# Editing an antibody against a cupin

The surface this antibody covers on a cupin from Pseudomonadota combines short stretches of strand, a loop bearing proline and leucine, and an arginine-bearing tail.

Target: MDTLLQTDSAWDGAPYANYPSGRPEISVLRITVPAHSVLPWHTHPMPNAGYVLSGTITVEKPDGEKRTVNAGDVLPETVGSVHRGVTGDSPVTLIVFYAGSKGMPLSQRR

Starting Fv: VH: QVQLQESGPGLVAPSQSLSITCTVSGFSVSTKIMNWVRQPPGKGLEWLGMIEPIGEKLYNSALKSRLSISKDNSKSQVFLKMNSLHTDDTARYYCARETDEGLDYWGQGTTVTVSS VL: DIVLTQSPASLSASVGETVTITCRASGNIDNELAWYQQKQGKSPQLLVYYASNLYDGVPSRFSGSGSGTQYSLKINSLQPDDFGSYYCQHDYDLSTFGGGTKLEIK

Co-folded model of the target and the binder:
């Protein structure tokens, strides 16, 4: 058994607050992003973590702060902070876990 | 080259449903916000709604109860469904790609006439 | 919902003139405002985004300005091809278009 992630803080060092109130609704998405892609700026209203199944993705903030995540690694994503994903020469496939509540959107545009 | 093409029914009777397909090429619908906009004859643009890369949706609040937006990433298609049509829903319907630069590419639009 | 009020609703001007179209938001939209041109019978085309950034390929005689609730599109040295309708749009949360401005060339 290997621990891939255990954290109380997002990748930018911001501490996670509480889990969302209300009835839990877990979402797990497989997301494929083509090479040379720039995803839209967005936020998440809940704790979420992305496992990189294949490829590489860079997560960045408007101020230029960024983190590159390679295959086999897990990213603890920010809650409430504007960010986006960017791919270089290769596509990426992610498995993303969202710790949400019933009726809560998984993302919100800027 | 980026292209968007709307395909719809042309003429539809009142109280029926409208289904329009937007087929795209030159980019992936999995990475862009996709929007629907309509324009009644001789009138201005009206935003209908959008679908995010991850699949979350927003709708025009006045029309929300009648609208449904979906997509199929593998077919490069975005769908608009509108129920309970009125003659006021007669318009040219556009799909448009959204980036951080706004709605940078639009289809040519498809005209839908709601009439008995 | 945030409402965009465009003025004037219509405008006539001669080739070579400078015109300004305004868009007022009912609440702060934090520069999340775009301008579009629509020529008769054509799809809209993006001119300006984030209030003041010129979209690639748009002539430099077009410019956007403003902040908060007040925004403007300026067209210098009006050309015959500039006639048509102009729309502002915000996407602060939901999205709405302004009512449009019809620009007629004398």
């Amino acid at each position: 058994m290997d621990t891939l992630l255990q954290t109380d803080s997002a990748w930018d060092g911001a501490p996670y607050a509480n889990y969302p109130s209300g009835r839990p609704e877990i979402s797990v998405l497989r997301i494929t992003v083509p090479a040379h892609s720039v995803l839209p700026w967005h936020t998440h209203p809940m704790p979420n973590a992305g496992y990189v199944l294949s490829g590489t993705i860079t997560v960045e903030k408007p101020d230029g702060e960024k983190r590159t995540v390679n295959a086999g690694d897990v990213l603890p994503e920010t809650v409430g902070s504007v960010h986006r994903g960017v791919t270089g020469d290769s596509p990426v496939t992610l498995i993303v876990f969202y710790a949400g509540s019933k009726g809560m959107p998984l993302s919100q545009r800027r | 080259q980026v292209q968007l093409q709307e395909s719809g029914p042309g003429l539809v009777a009142p109280s029926q449903s409208l289904s329009i397909t937007c087929t795209v090429s030159g980019f992936s619908v999995s990475t862009k916000i996709m929007n629907w906009v309509r324009q009644p004859p001789g009138k201005g643009l009206e935003w209908l709604g959008m679908i995010e890369p991850i699949g979350e949706k927003l709708y025009n609040s006045a029309l929300k109860s009648r609208l449904s937006i979906s997509k199929d990433n593998s077919k490069s298609q975005v769908f608009l469904k509108m129920n309970s049509l009125h003659t006021d829903d007669t318009a040219r319907y556009y799909c448009a790609r959204e980036t951080d630069e706004g709605l940078d590419y639009w289809g040519q639009g498809t005209t839908v006439t709601v009439s008995s | 919902d945030i409402v965009l009020t465009q003025s004037p609703a219509s405008l006539s001007a001669s080739v070579g003139e400078t015109v300004t179209i305004t868009c007022r938001a009912s609440g702060n939209i934090d520069n999340e405002l775009a301008w579009y041109q629509q020529k008769q019978g054509k799809s809209p085309q993006l001119l300006v985004y984030y209030a003041s950034n010129l979209y690639d390929g748009v002539p430099s005689r077009f410019s956007g300005s403003g902040s908060g609730t007040q925004y403007s599109l300026k067209i210098n040295s009006l050309q015959p091809d500039d006639f048509g309708s102009y729309y502002c749009q915000h996407d602060y949360d939901l999205s709405t278009f302004g009512g449009g401005t019809k620009l007629e060339i004398k």

Numbering is sequential along each chain. Binder residues are marked VH or VL; all others are the target's. Every structure and binding change here is computed, not measured. The template is the best design so far.

## VL E32R and D91S

Problem: VL Glu32 grazes Arg110, and VL Asp91 grazes Arg109. What does replacing both acids do?

Solution: Computed binding is essentially unchanged, so the template stays. VL Arg32 packs against Arg110 and hydrogen-bonds to its backbone, without evident net benefit.

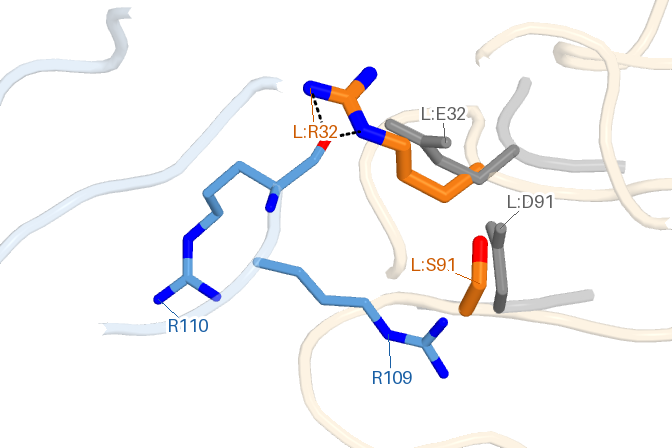
VL E32R and D91S beside Arg109 and Arg110, with old side chains gray, new ones orange and target residues blue. Throughout, dashed lines are the polar contacts of just the one model drawn; only those that persist from model to model count as bonds in the text.

## VH S30A and VL D91S

Problem: VH Ser30 brushes Thr32, Pro34 and Leu39; VL Asp91 brushes Arg109. How do smaller residues fare?

Solution: Predicted affinity rises, and both edits are kept. VH Ala30 skims Leu39 and VL Ser91 both tail arginines, contacts too faint to explain the gain.

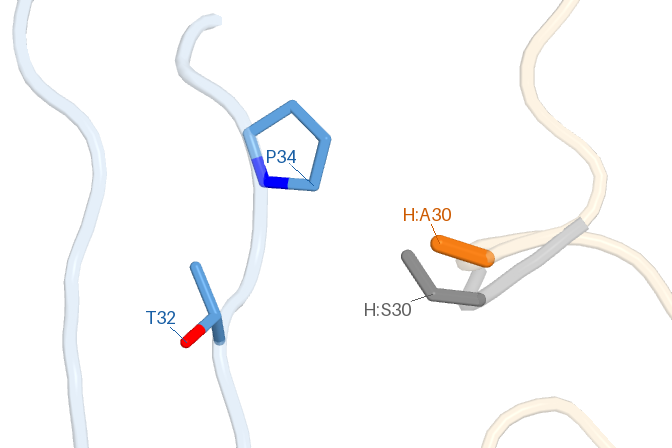
VH S30A near Thr32 and Pro34.

## VH T31S and VL E32R

Problem: VH Thr31 rests against Pro34, Ser37 and Leu39, while VL Glu32 hardly reaches Arg110. What follows from changing both?

Solution: Computed binding goes up, making this mutant the template. The pose shifts, VH Ser31 packs only against Ser37, and VL Arg32 hydrogen-bonds to Arg110's backbone. A positive side chain may suit the target's chain end.

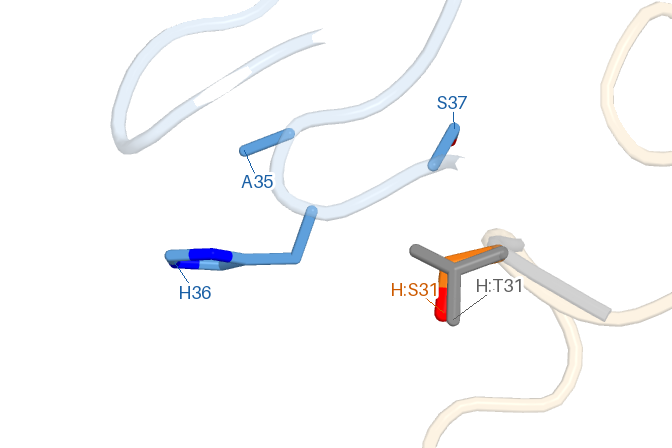
VH T31S near Ala35, His36 and Ser37, with the old binder overlaid on the new pose.

## VH S31A and P53T

Problem: VH Ser31 contacts Ser37, and VH Pro53 contacts Pro34 and Leu39. What happens with alanine and threonine?

Solution: Predicted affinity falls sharply, and no reliable pose emerges. Losing the hydroxyl or proline's rigidity could be responsible.

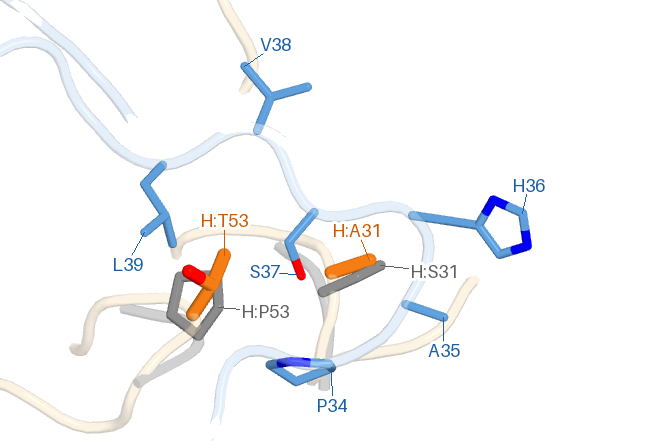
VH S31A and P53T placed on the earlier pose, beside Pro34 through Leu39.

## VL Y92D

Problem: VL Tyr92 lies against Arg110 and hydrogen-bonds to it. How does an acid compare?

Solution: The mutant is far less likely to bind, by the model. VL Asp92 makes a backbone hydrogen bond with Arg109, but loses Arg110, and VL Asp93 loses its bonds to Arg109. Opposite charge apparently cannot replace the ring's broad surface.

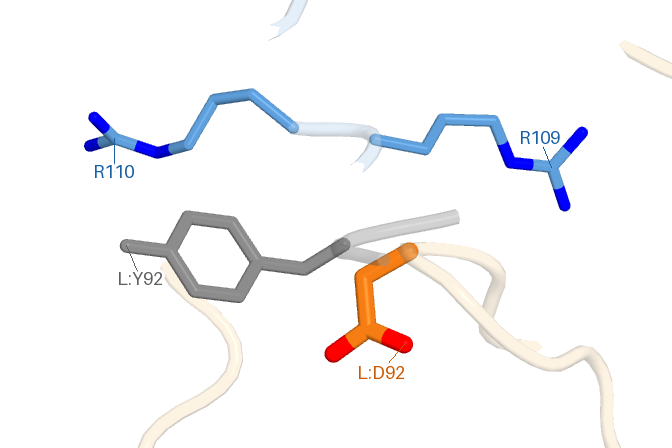
VL Y92D beside Arg109 and Arg110.

## VH S31T and VL S91D

Problem: VH Ser31 meets Ser37, and VL Ser91 skims Arg109 and Arg110. What if both revert?

Solution: Computed binding goes down steeply. The pose shifts, with VH Thr31 against Pro34 and Leu39, while VH Ile54 loses Val33 and Leu39, a plausible cost. VL Asp91 only grazes Arg109.

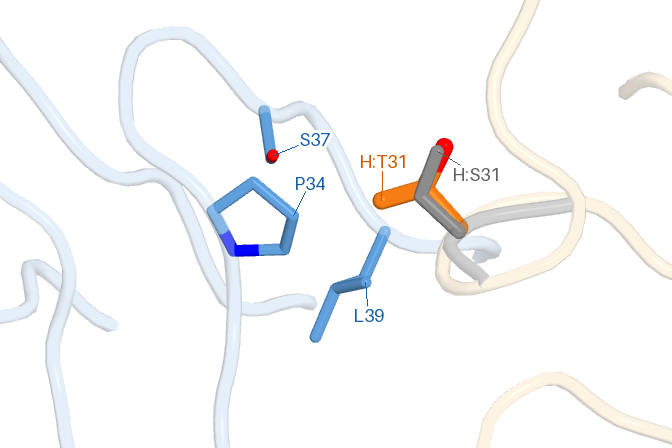
VH S31T near Pro34, Ser37 and Leu39, with the old binder overlaid on the new pose.

## VH S31T

Problem: What if only VH Ser31, which touches Ser37, reverts?

Solution: Predicted affinity falls. Threonine reaches Pro34, Ser37 and Leu39, yet the pose shifts and VH Ile54 again loses Val33. The extra methyl probably disturbs how neighboring loops settle. The double reversion's larger loss suggests VL Ser91 also helps.

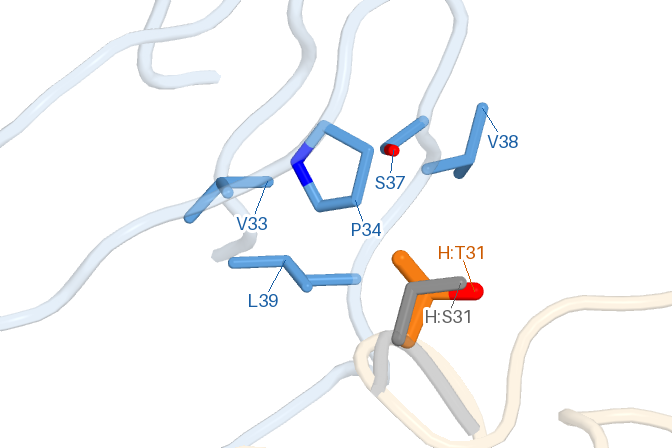
VH S31T near Val33, Pro34, Ser37 and Leu39, with the old binder overlaid on the new pose.

## VL R32K and Y92F

Problem: VL Arg32 and VL Tyr92 both pack against and hydrogen-bond to Arg110. How do close relatives perform?

Solution: Computed binding goes down. Lysine preserves arginine's contacts, while phenylalanine packs without a hydrogen bond. The missing hydroxyl may matter, though neither edit is isolated.

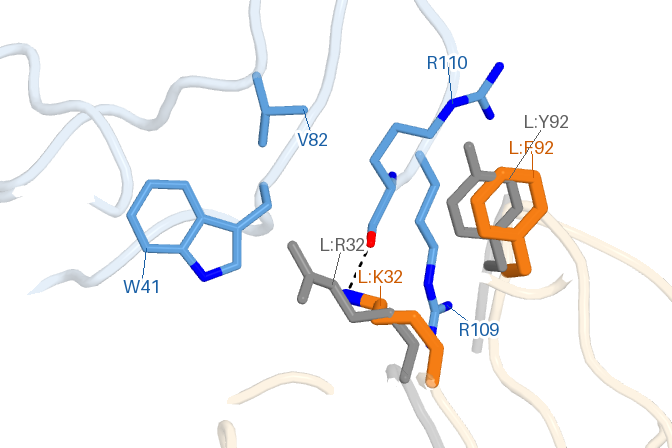
VL R32K and Y92F with Trp41, Val82, Arg109 and Arg110.

## VH A30T

Problem: VH Ala30 sits against Pro34. What does a branched side chain do here?

Solution: The model finds this mutant less likely to bind. Threonine only brushes Pro34, suggesting that alanine's lone methyl fits the ring more closely.

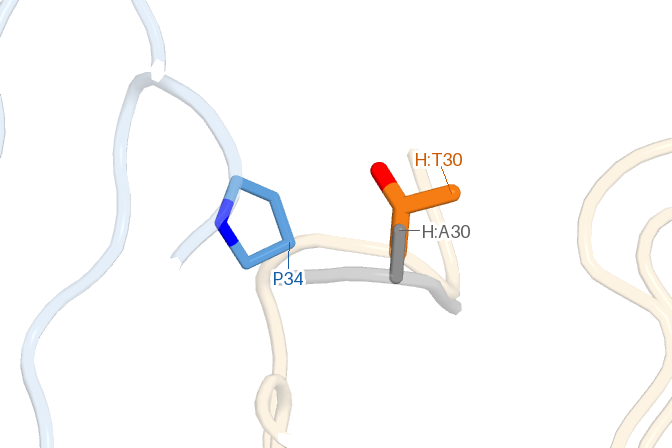
VH A30T beside Pro34.

## VH I54Y

Problem: VH Ile54 nestles against Ile31, Val33 and Leu39. How does an aromatic residue fare?

Solution: Predicted affinity falls. Tyrosine retains Ile31 and Leu39 but loses Val33; a flat, polar-tipped ring probably matches this aliphatic patch less well.

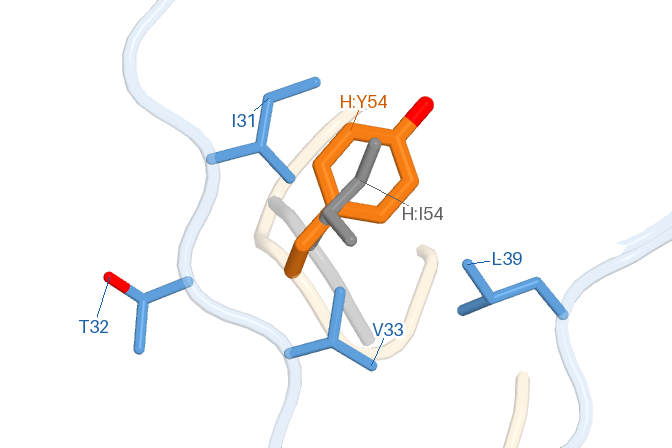
VH I54Y with Ile31, Val33 and Leu39.

## VL D93L and L94Q

Problem: VL Asp93 forms backbone hydrogen bonds with Arg109, which VL Leu94 scarcely touches. What does replacing both do?

Solution: Computed binding goes down. Both new residues merely graze Arg109, and VH Ile54 loses Val33 and Leu39. The new side chains may reposition the backbone that made those bonds.

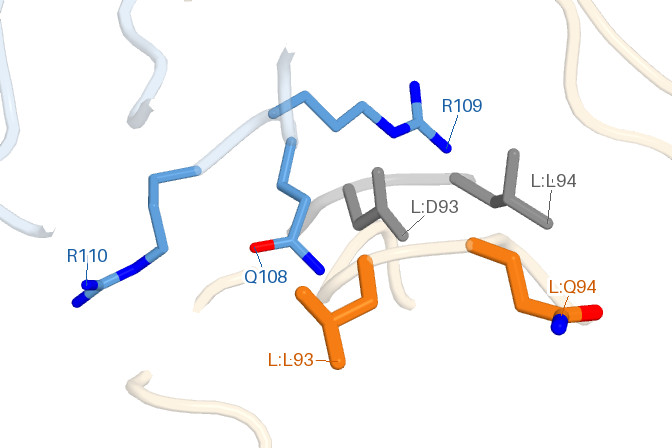
VL D93L and L94Q beside Gln108, Arg109 and Arg110.

## VH A30T and VL S91D

Problem: VH Ala30 contacts Pro34, and VL Ser91 lightly touches both tail arginines. How does this pairing perform?

Solution: Predicted affinity falls. VH Thr30 keeps Pro34 this time, so losing that contact cannot be the general explanation for threonine's cost. VL Asp91 brushes Arg109 without a salt bridge.

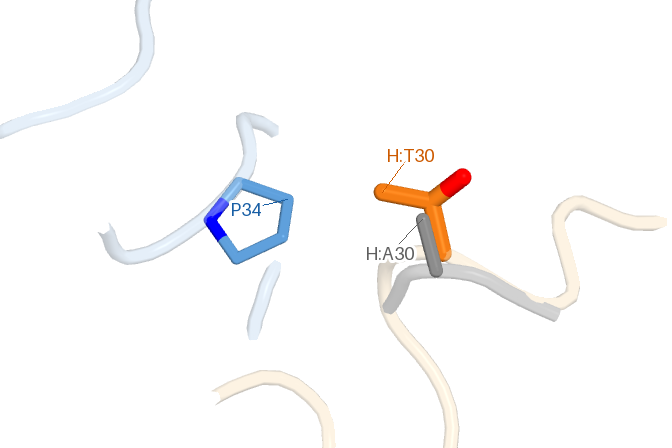
VH A30T next to Pro34.

## VH I54F and VL Y92D

Problem: VH Ile54 covers Ile31, Val33 and Leu39, while VL Tyr92 holds Arg110. What if both change?

Solution: Binding becomes far less likely, by the model, with no dependable pose. VL Y92D was already very costly alone, so phenylalanine's share is unknown.

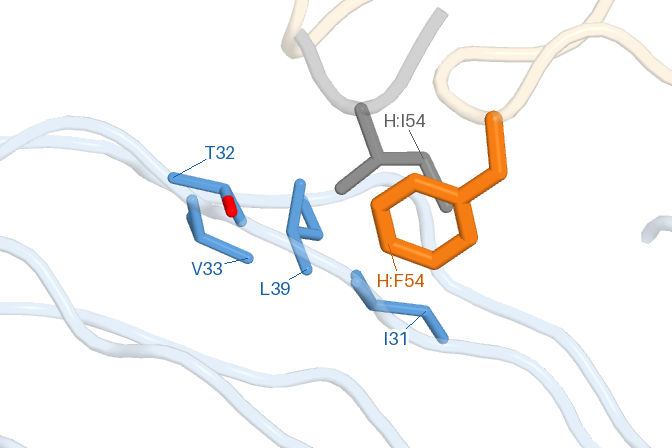
VH I54F with Ile31, Val33 and Leu39.

## VL R32V and D93E

Problem: VL Arg32 hydrogen-bonds to Arg110's backbone, and VL Asp93 bonds with Arg109. What do valine and glutamate do?

Solution: Computed binding goes down. VL Glu93 preserves the backbone bonds, but VL Val32 hardly reaches Arg110, making the short, nonpolar valine the likelier cause.

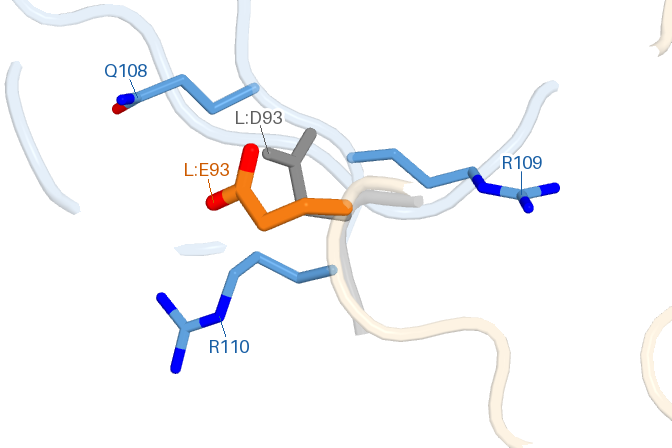
VL D93E beside Gln108, Arg109 and Arg110.

## VH G55E

Problem: VH Gly55 has no lasting target contact. Does adding an acid matter?

Solution: Predicted affinity rises, and the edit joins the template. Glutamate also lacks a stable contact, although VH Pro53 now meets Ser37. The effect may be indirect, through loop shape or charge.

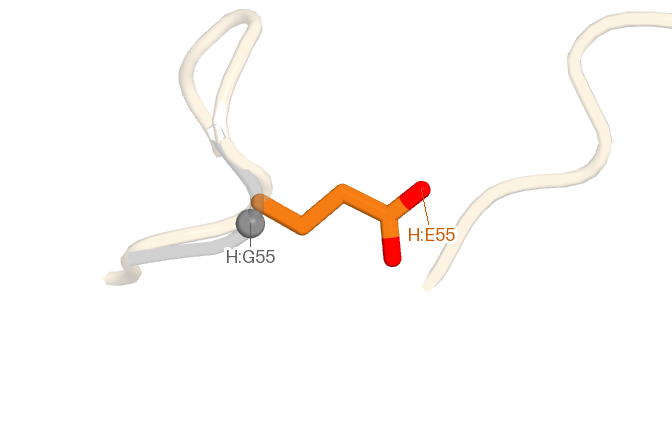
VH G55E, with no target residue close enough to draw.

## VH E52D

Problem: VH Glu52 leans on Pro40. What does shortening it do?

Solution: Computed binding goes up, and this mutant becomes the template. Aspartate also leans on Pro40, so contacts leave the gain unexplained; a shorter side chain may be easier to hold still.

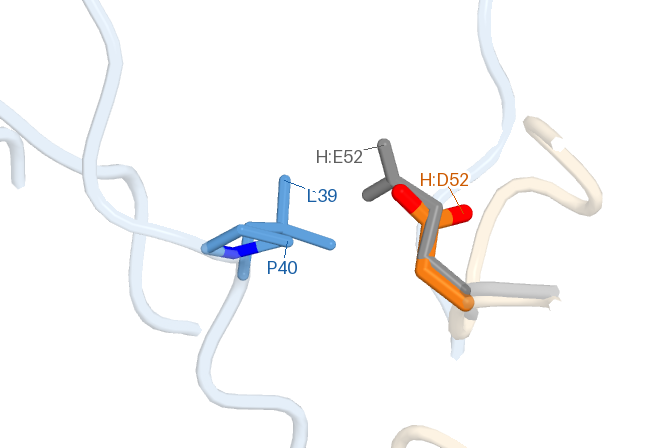
VH E52D beside Leu39 and Pro40.

## VH I54Y with VH Asp52 and Glu55

Problem: VH Ile54 still contacts Ile31, Val33 and Leu39. How does tyrosine fare in the edited loop?

Solution: Predicted affinity falls steeply. Tyrosine meets Ile31 and His42, while VH Ser31 and VH Pro53 lose Ser37 and VH Asp52 loses Pro40. Its bulk seems to displace the neighboring contacts.

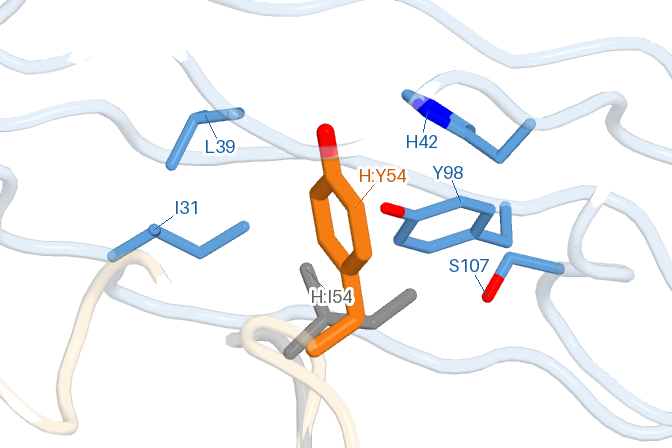
VH I54Y near Ile31, Leu39 and His42, with the old binder overlaid on the new pose.

## What this target wants

The best design carries VH S30A, T31S, E52D and G55E with VL E32R and D91S. Its predicted affinity is far above the start's, and its interface is modelled with confidence.

Final Fv: VH: QVQLQESGPGLVAPSQSLSITCTVSGFSVASKIMNWVRQPPGKGLEWLGMIDPIEEKLYNSALKSRLSISKDNSKSQVFLKMNSLHTDDTARYYCARETDEGLDYWGQGTTVTVSS VL: DIVLTQSPASLSASVGETVTITCRASGNIDNRLAWYQQKQGKSPQLLVYYASNLYDGVPSRFSGSGSGTQYSLKINSLQPDDFGSYYCQHSYDLSTFGGGTKLEIK

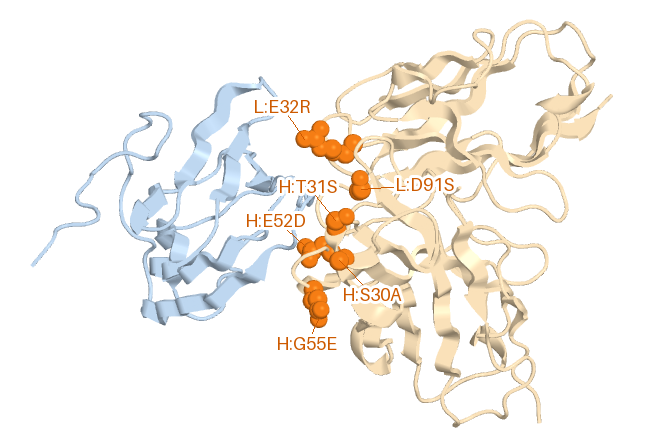
The final complex, with target pale blue, binder pale orange and changed side chains as orange spheres.

Along the target's loop and adjoining strand, the predictions favor compact residues: VH Ala30 against Pro34, VH Ser31 hydrogen-bonded to His36's backbone, VH Asp52 against Pro40, VH Pro53 against Ser37 and Leu39, and aliphatic VH Ile54 across Ile31, Val33 and Leu39. They also favor VH Glu55, despite its lack of steady contact.

At the tail, they favor long, positive VL Arg32 and aromatic VL Tyr92 against Arg110, small, neutral VL Ser91, and a VL Asp93 backbone placed to bond with Arg109. Salt bridges from VH Glu98 to Arg109 and VH Asp100 to Arg84 appear in both the starting and final designs, though no mutant tests them.

The predictions disfavor threonine at VH 30 or 31, tyrosine at VH 54 and aspartate at VL 92, and probably at VL 91: a nearby arginine is not reason enough to add an acid.